Tuning a nanobody against the signal recognition particle 19 kDa protein

The target is the archaeal signal recognition particle 19 kDa protein.

Target sequence: MVVWPSNIDSTKSRSEGRKISLKDSVKSPKPKELIEAAKELGILISVEEKSYPSNWWQEKTRIIVLKSKRKIELLKELASKIKEIRMRKRQ

Starting nanobody, numbered sequentially along the chain: QVQLQESGGGLVQAGGSLRLSCKASGIILRLNLVTWYRQAPGKERELVALIFDDGGIFTVDSVKGRFTISRDNVQNTVYLEMNNLKPEDTAVYYCNAKKGLSTEDYWGQGTQVTVSS

None of these nanobodies was made or assayed, so every structure and binding effect described is a prediction.

The first round changed the nanobody's phenylalanine 52 to tryptophan and threonine 103 to tyrosine. Phe52, in CDR2, lay across the target's Leu44, Ile45, Ser46 and Val47, while Thr103, in CDR3, grazed target Glu40, Leu41 and Gly42. The pair was expected to reduce affinity sharply, and the starting sequence remained the parent. No reliable binding arrangement emerged. Added bulk may have been the problem, but neither mutation could be blamed alone.

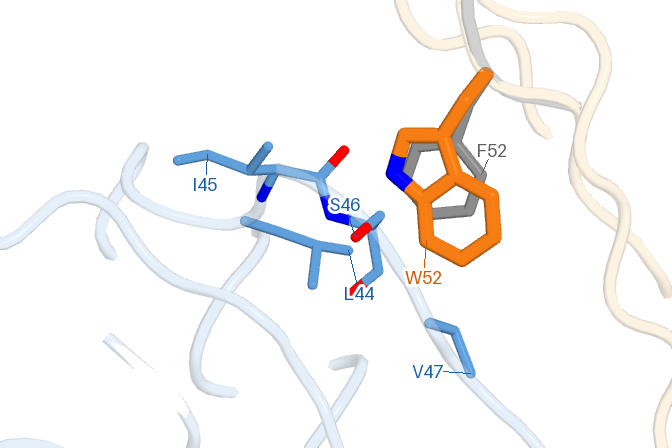
Phenylalanine 52 to tryptophan, laid onto the parent's pose beside target Leu44 to Val47, with the old side chain gray, the new one orange and target residues blue. Throughout, dashed lines are the polar contacts of just the one model drawn; a bond that most other predictions lack is treated as absent in the text.

Round 2 changed aspartate 105 to glutamine in CDR3, where the aspartate formed a salt bridge with the target's Lys39. The predicted effect was strongly negative, and the variant could not be placed with confidence. Glutamine can hydrogen bond but has no charge to offer a lysine, which probably accounted for part of the loss.

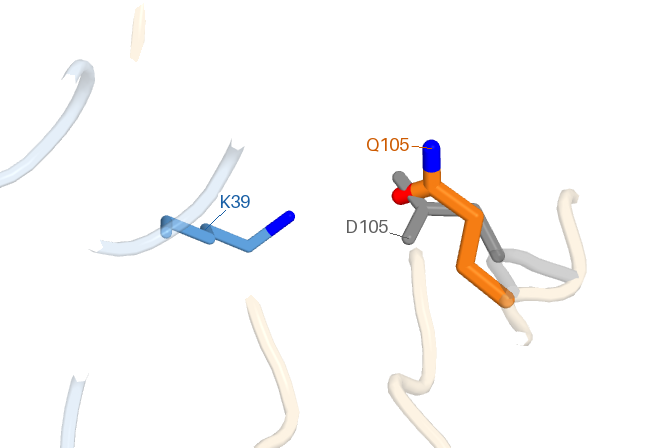
Aspartate 105 to glutamine, laid onto the parent's pose near target Lys39.

Next came leucine 50 to glutamine, at a CDR2 position resting against target Ile35. A large drop in affinity was predicted, with no trustworthy model of the complex. A polar amide is plausibly a poor neighbor for this nonpolar part of the target's helix.

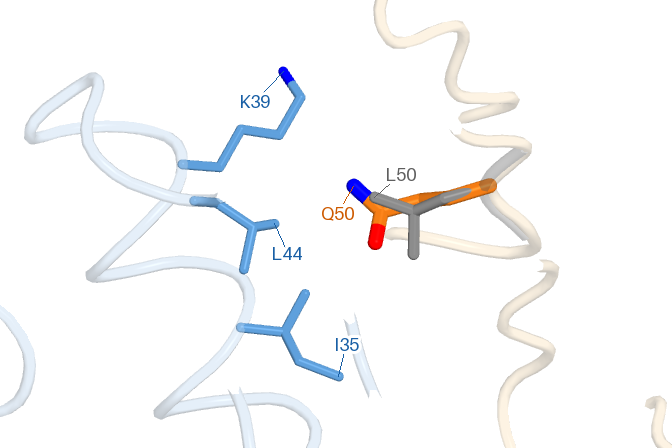
Leucine 50 to glutamine, laid onto the parent's pose near target Ile35, Lys39 and Leu44.

Round 4 changed leucine 101 to asparagine. This CDR3 leucine nestled against target Ile45 and Leu66. The mutation was expected to reduce affinity. Asparagine only brushed target Gly42 and Leu66, suggesting that it was too short and polar for the patch. The nanobody also lost Leu50's contact with target Ile35, and the bonds from Lys98 and Asp105 to target Lys39.

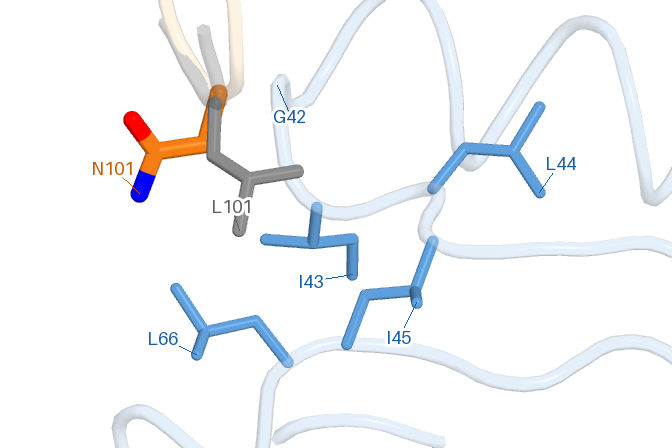
Leucine 101 to asparagine, with target Gly42 to Ile45 and Leu66.

Round 5 combined lysine 98 to serine with leucine 101 to tryptophan, both in CDR3. Leu101 covered the patch just described, while Lys98 lay along target Lys39, despite their like charges, and hydrogen bonded to its backbone. The predicted effect was very negative. Without a dependable structure, the shortening at one position could not be separated from the enlargement at the other.

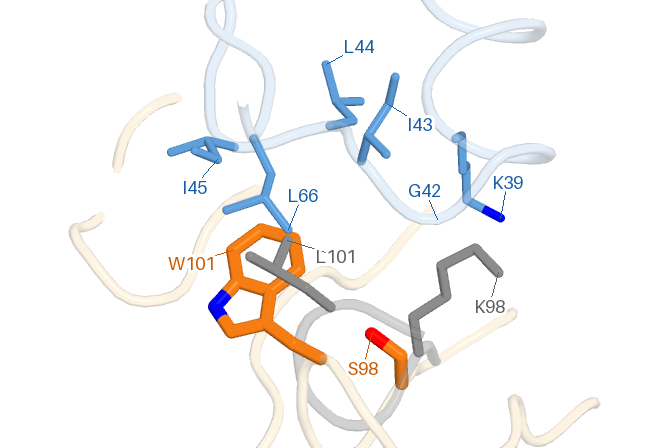
Lysine 98 to serine and leucine 101 to tryptophan, laid onto the parent's pose near target Lys39, Gly42 to Ile45 and Leu66.

Round 6 changed aspartate 54 to histidine, at a CDR2 position with no consistent target contact. This was expected to enhance affinity, and the variant became the parent sequence. His54 hydrogen bonded to the backbone of target Ile45 and leaned on Ser46. Its ring can donate a hydrogen bond, as a charged aspartate cannot, and may suit the exposed strand edge. The gain apparently outweighed the loss of packing by Tyr37, Leu50 and Phe58 against target Lys39, Ile35 and Glu49, respectively.

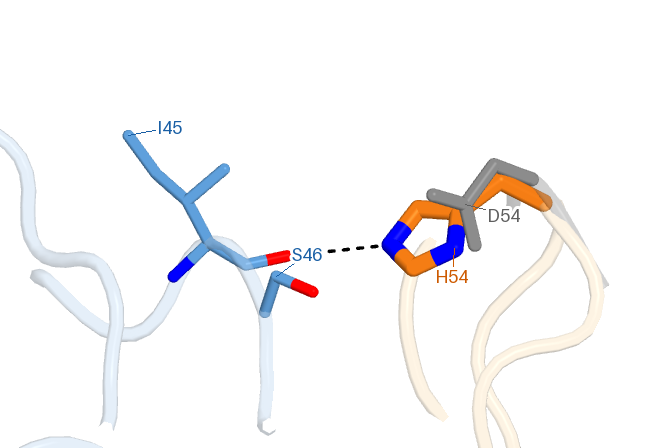
Aspartate 54 to histidine, with target Ile45 and Ser46.

In round 7, the mutation was leucine 33 to serine, at a CDR1 position that pressed against target Lys39. The predicted effect was negative. Serine made no lasting contact, and the nanobody's Asp105 lost its salt bridge. Leucine may help hold the target lysine where its polar partners can reach it.

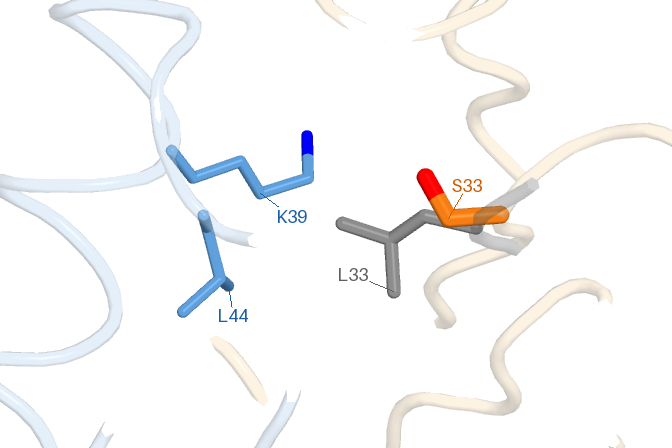
Leucine 33 to serine, with target Lys39 and Leu44.

Round 8 changed phenylalanine 52 to leucine, replacing the ring that spanned target Leu44 to Val47. Affinity was expected to fall. Leucine still reached target Ile45, Ser46 and Val47 but missed Leu44, so a smaller nonpolar side chain seemed to cover too little of this stretch.

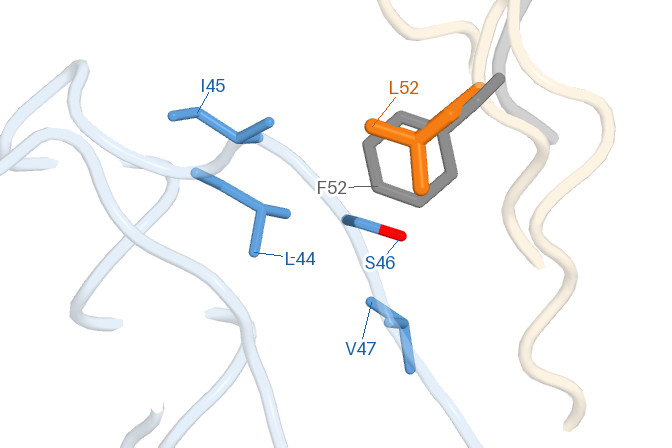
Phenylalanine 52 to leucine, with target Leu44 to Val47.

Round 9 paired phenylalanine 58 to tryptophan with lysine 99 to arginine. Phe58, in CDR2, touched target Ile35 and Val47, whereas Lys99, in CDR3, had no regular partner. The predicted effect was positive, and both mutations entered the parent sequence. Trp58 kept the old contacts, extended to target Lys32 and Glu49, and hydrogen bonded to Glu49, although the nanobody's Asp61 now sat near that like charge. Arg99 made no steady contact. The larger ring and its NH group offered the likelier explanation, but neither mutation was tried alone.

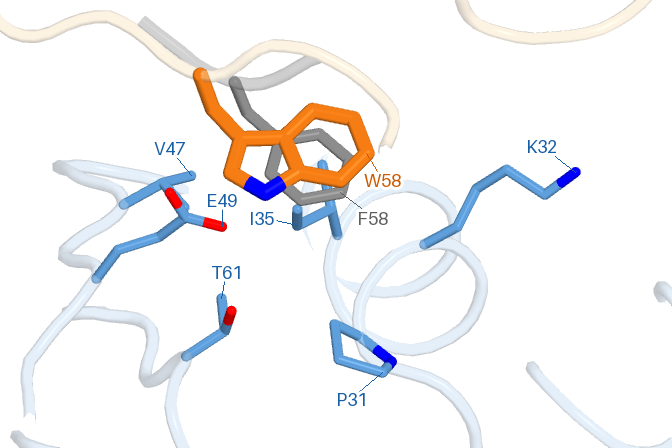
Phenylalanine 58 to tryptophan, with target Pro31, Lys32, Ile35, Val47, Glu49 and Thr61.

Round 10 changed lysine 98 to aspartate. The lysine still lay against target Lys39 and bonded to its backbone. The reversal was expected to reduce affinity greatly, and no convincing complex was found. Opposite charges might have seemed a better match, but the long lysine chain perhaps mattered more for its reach and packing.

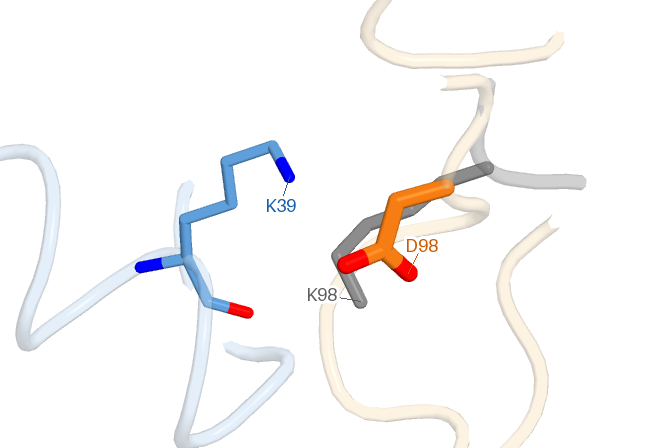
Lysine 98 to aspartate, laid onto the parent's pose near target Lys39.

Round 11 changed leucine 33 to asparagine, again replacing a nonpolar neighbor of target Lys39. Weaker binding was predicted. Asparagine merely skimmed target Leu44, and both Thr35's packing and Asp105's salt bridge with target Lys39 disappeared. As with serine, the surroundings of that lysine seemed to loosen.

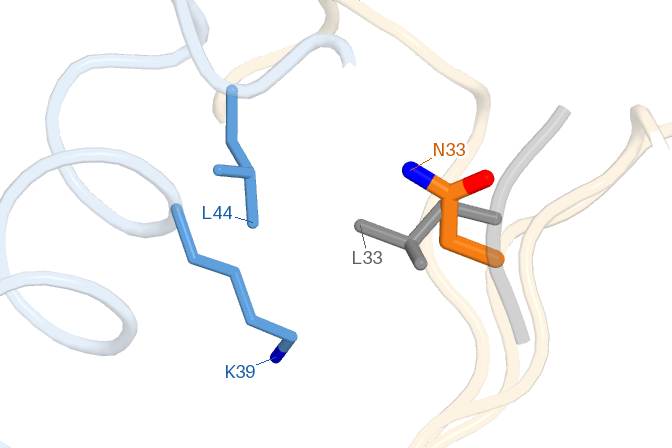
Leucine 33 to asparagine, with target Lys39 and Leu44.

In round 12, phenylalanine 52 to tryptophan accompanied leucine 101 to lysine. Phe52 covered target Leu44 to Val47, and Leu101 touched target Ile43, Ile45 and Leu66. Together they had a strongly negative predicted effect. Trp52 kept its coverage and hydrogen bonded to the target's Ile45 backbone, but His54 lost its own bond there. Lys101 left the nonpolar patch and only grazed target Gly42. Trp58's contact with target Lys32 and Lys98's backbone bond to target Lys39 also went. Either mutation could have contributed.

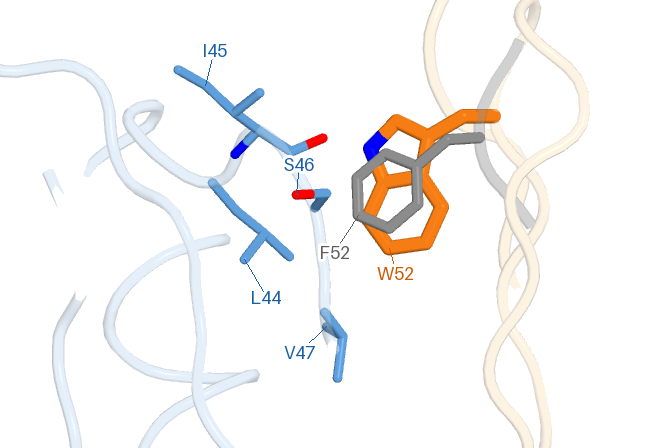
Phenylalanine 52 to tryptophan, with target Leu44 to Val47.

Round 13 changed threonine 35 to valine, at a CDR1 position touching target Lys39. This was expected to reduce affinity severely, and the complex could not be modelled reliably. The two side chains are similar in shape, so the hydroxyl may have mattered, though the contacts did not show why.

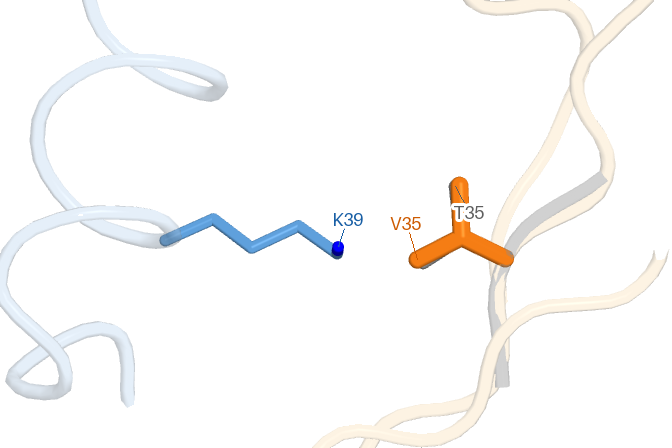
Threonine 35 to valine, laid onto the parent's pose near target Lys39.

Round 14 changed aspartate 105 to lysine, reversing the charge of target Lys39's salt bridge partner. Predicted affinity fell steeply. Lys105 made only glancing contact with target Lys39 and Glu40, and the nanobody's Lys98 lost its hold on Lys39. Repulsion probably compounded the missing bridge, and a salt bridge gained between framework Glu46 and target Lys32 did not compensate.

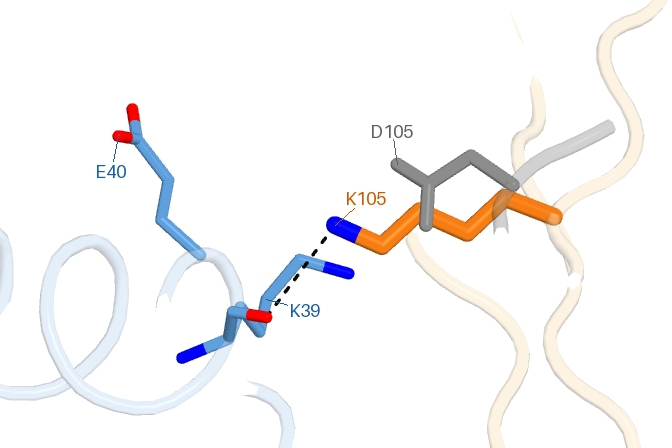
Aspartate 105 to lysine, with target Lys39 and Glu40.

Round 15 combined leucine 33 to valine with threonine 103 to phenylalanine. Leu33 flanked target Lys39, and Thr103 lightly touched target Glu40 to Gly42. The predicted effect was heavily negative. Phe103 settled against target Leu41 and Gly42, but Val33 had no steady contact, and Lys98 and Asp105 lost their bonds to target Lys39. The pattern resembled other Leu33 replacements, hinting that valine was too short, although Phe103 may have shared the blame.

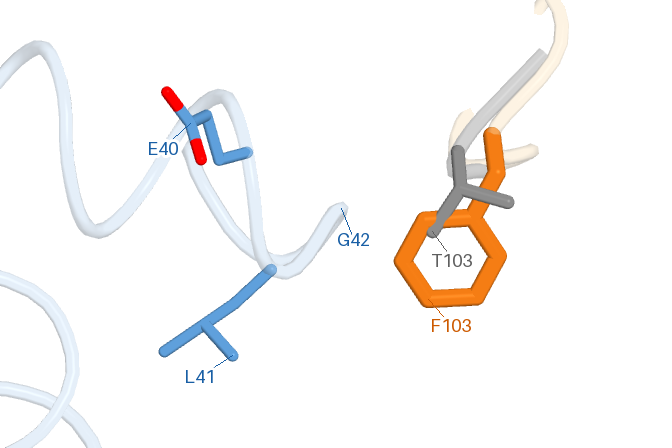
Threonine 103 to phenylalanine, with target Glu40, Leu41 and Gly42.

Round 16 changed aspartate 105 to glycine, removing the side chain paired with target Lys39. This was expected to reduce affinity, though less drastically than glutamine or lysine had. Glycine made no lasting contact. All of these replacements gave up the salt bridge, but glycine perhaps avoided the further cost of an ill-fitting side chain.

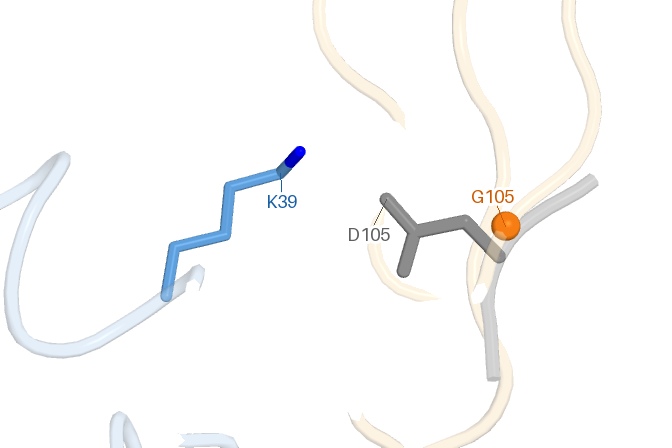
Aspartate 105 to glycine, with target Lys39.

Round 17 joined leucine 33 to asparagine with histidine 54 to asparagine. The original residues touched target Lys39 and bonded to the target's Ile45 backbone, respectively. Much weaker binding was predicted. Asn33 just reached target Leu44 and Asn54 just reached Ser46, while Thr35's packing and the bonds from Lys98 and Asp105 to target Lys39 were lost. The drop exceeded that of Asn33 alone on the same parent, suggesting that histidine was valuable.

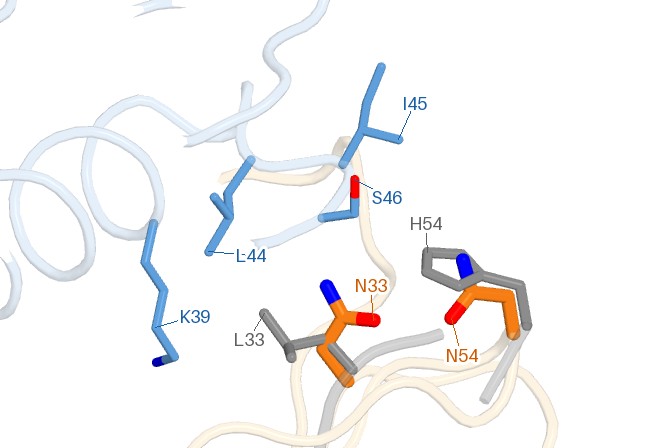
Leucine 33 to asparagine and histidine 54 to asparagine, with target Lys39 and Leu44 to Ser46.

Round 18 changed glycine 100 to isoleucine, at a CDR3 position without a consistent target contact. The mutation was expected to enhance affinity and was carried into the parent sequence. Ile100 lightly touched target Gly42, Leu44, Ile45 and Leu66, while Lys98 lost its backbone bond to target Lys39. Such faint contacts hardly explained the gain, though replacing a flexible glycine may also have steadied the loop.

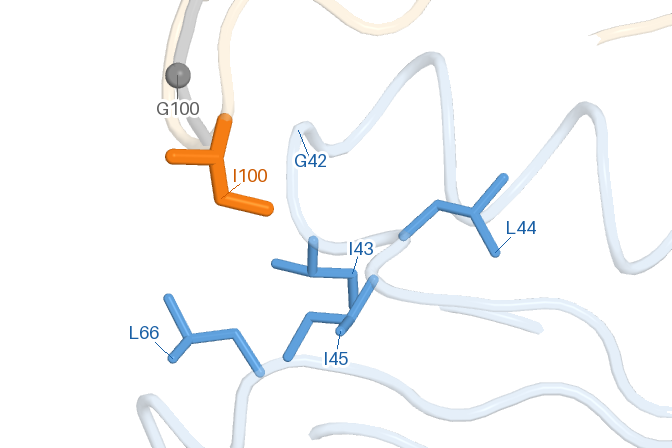
Glycine 100 to isoleucine, with target Gly42 to Ile45 and Leu66.

Round 19 tried leucine 33 to asparagine on this parent, where the leucine still adjoined target Lys39. The predicted effect was strongly negative, and no credible binding arrangement was obtained. Ile100 evidently did not relieve the need for leucine here.

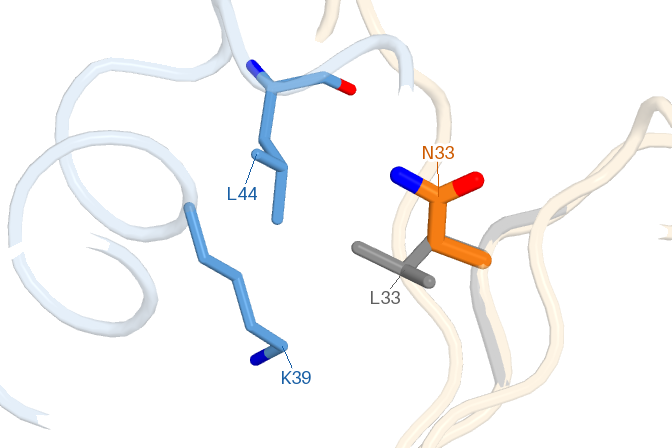
Leucine 33 to asparagine, laid onto the parent's pose near target Lys39 and Leu44.

The best design was the parent from round 18, carrying His54, Trp58, Arg99 and Ile100. Its interface was modelled with confidence, and it was expected to bind far better than the starting nanobody.

Final sequence: QVQLQESGGGLVQAGGSLRLSCKASGIILRLNLVTWYRQAPGKERELVALIFDHGGIWTVDSVKGRFTISRDNVQNTVYLEMNNLKPEDTAVYYCNAKRILSTEDYWGQGTQVTVSS

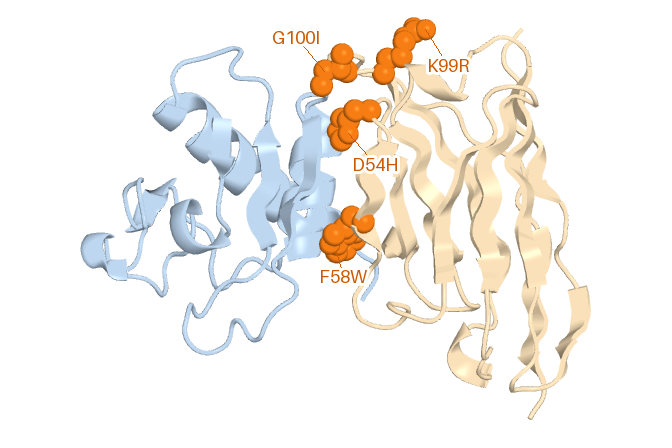
The final complex, with the target pale blue, the nanobody pale orange and the changed side chains as orange spheres.

The predictions favor a binder that encloses the target's Lys39. Nanobody Leu33 and Lys98 lay against it, Tyr37 and Asn96 hydrogen bonded to it, and Asp105 supplied the opposite charge. They also favor keeping Thr35 and Leu50, although neither retained a steady contact in the final model.

Along target Leu44 to Glu49, the predictions favor rings: phenylalanine at nanobody position 52 for coverage, histidine at 54 for the backbone hydrogen bond, and probably tryptophan at 58 to bond with Glu49, which also formed a salt bridge with framework Lys64. Near target Gly42 and Leu66, they favor nonpolar Ile100 and Leu101, the latter also bonding backbone to backbone with Gly42 in the final model.

The computed results argue against shorter or polar side chains at nanobody positions 33 and 101, an acid at 98, and any loss of the negative charge at 105. Tryptophan at 52 and aromatic residues at 103 appeared only in pairs predicted to bind much more weakly, so their individual effects remained uncertain.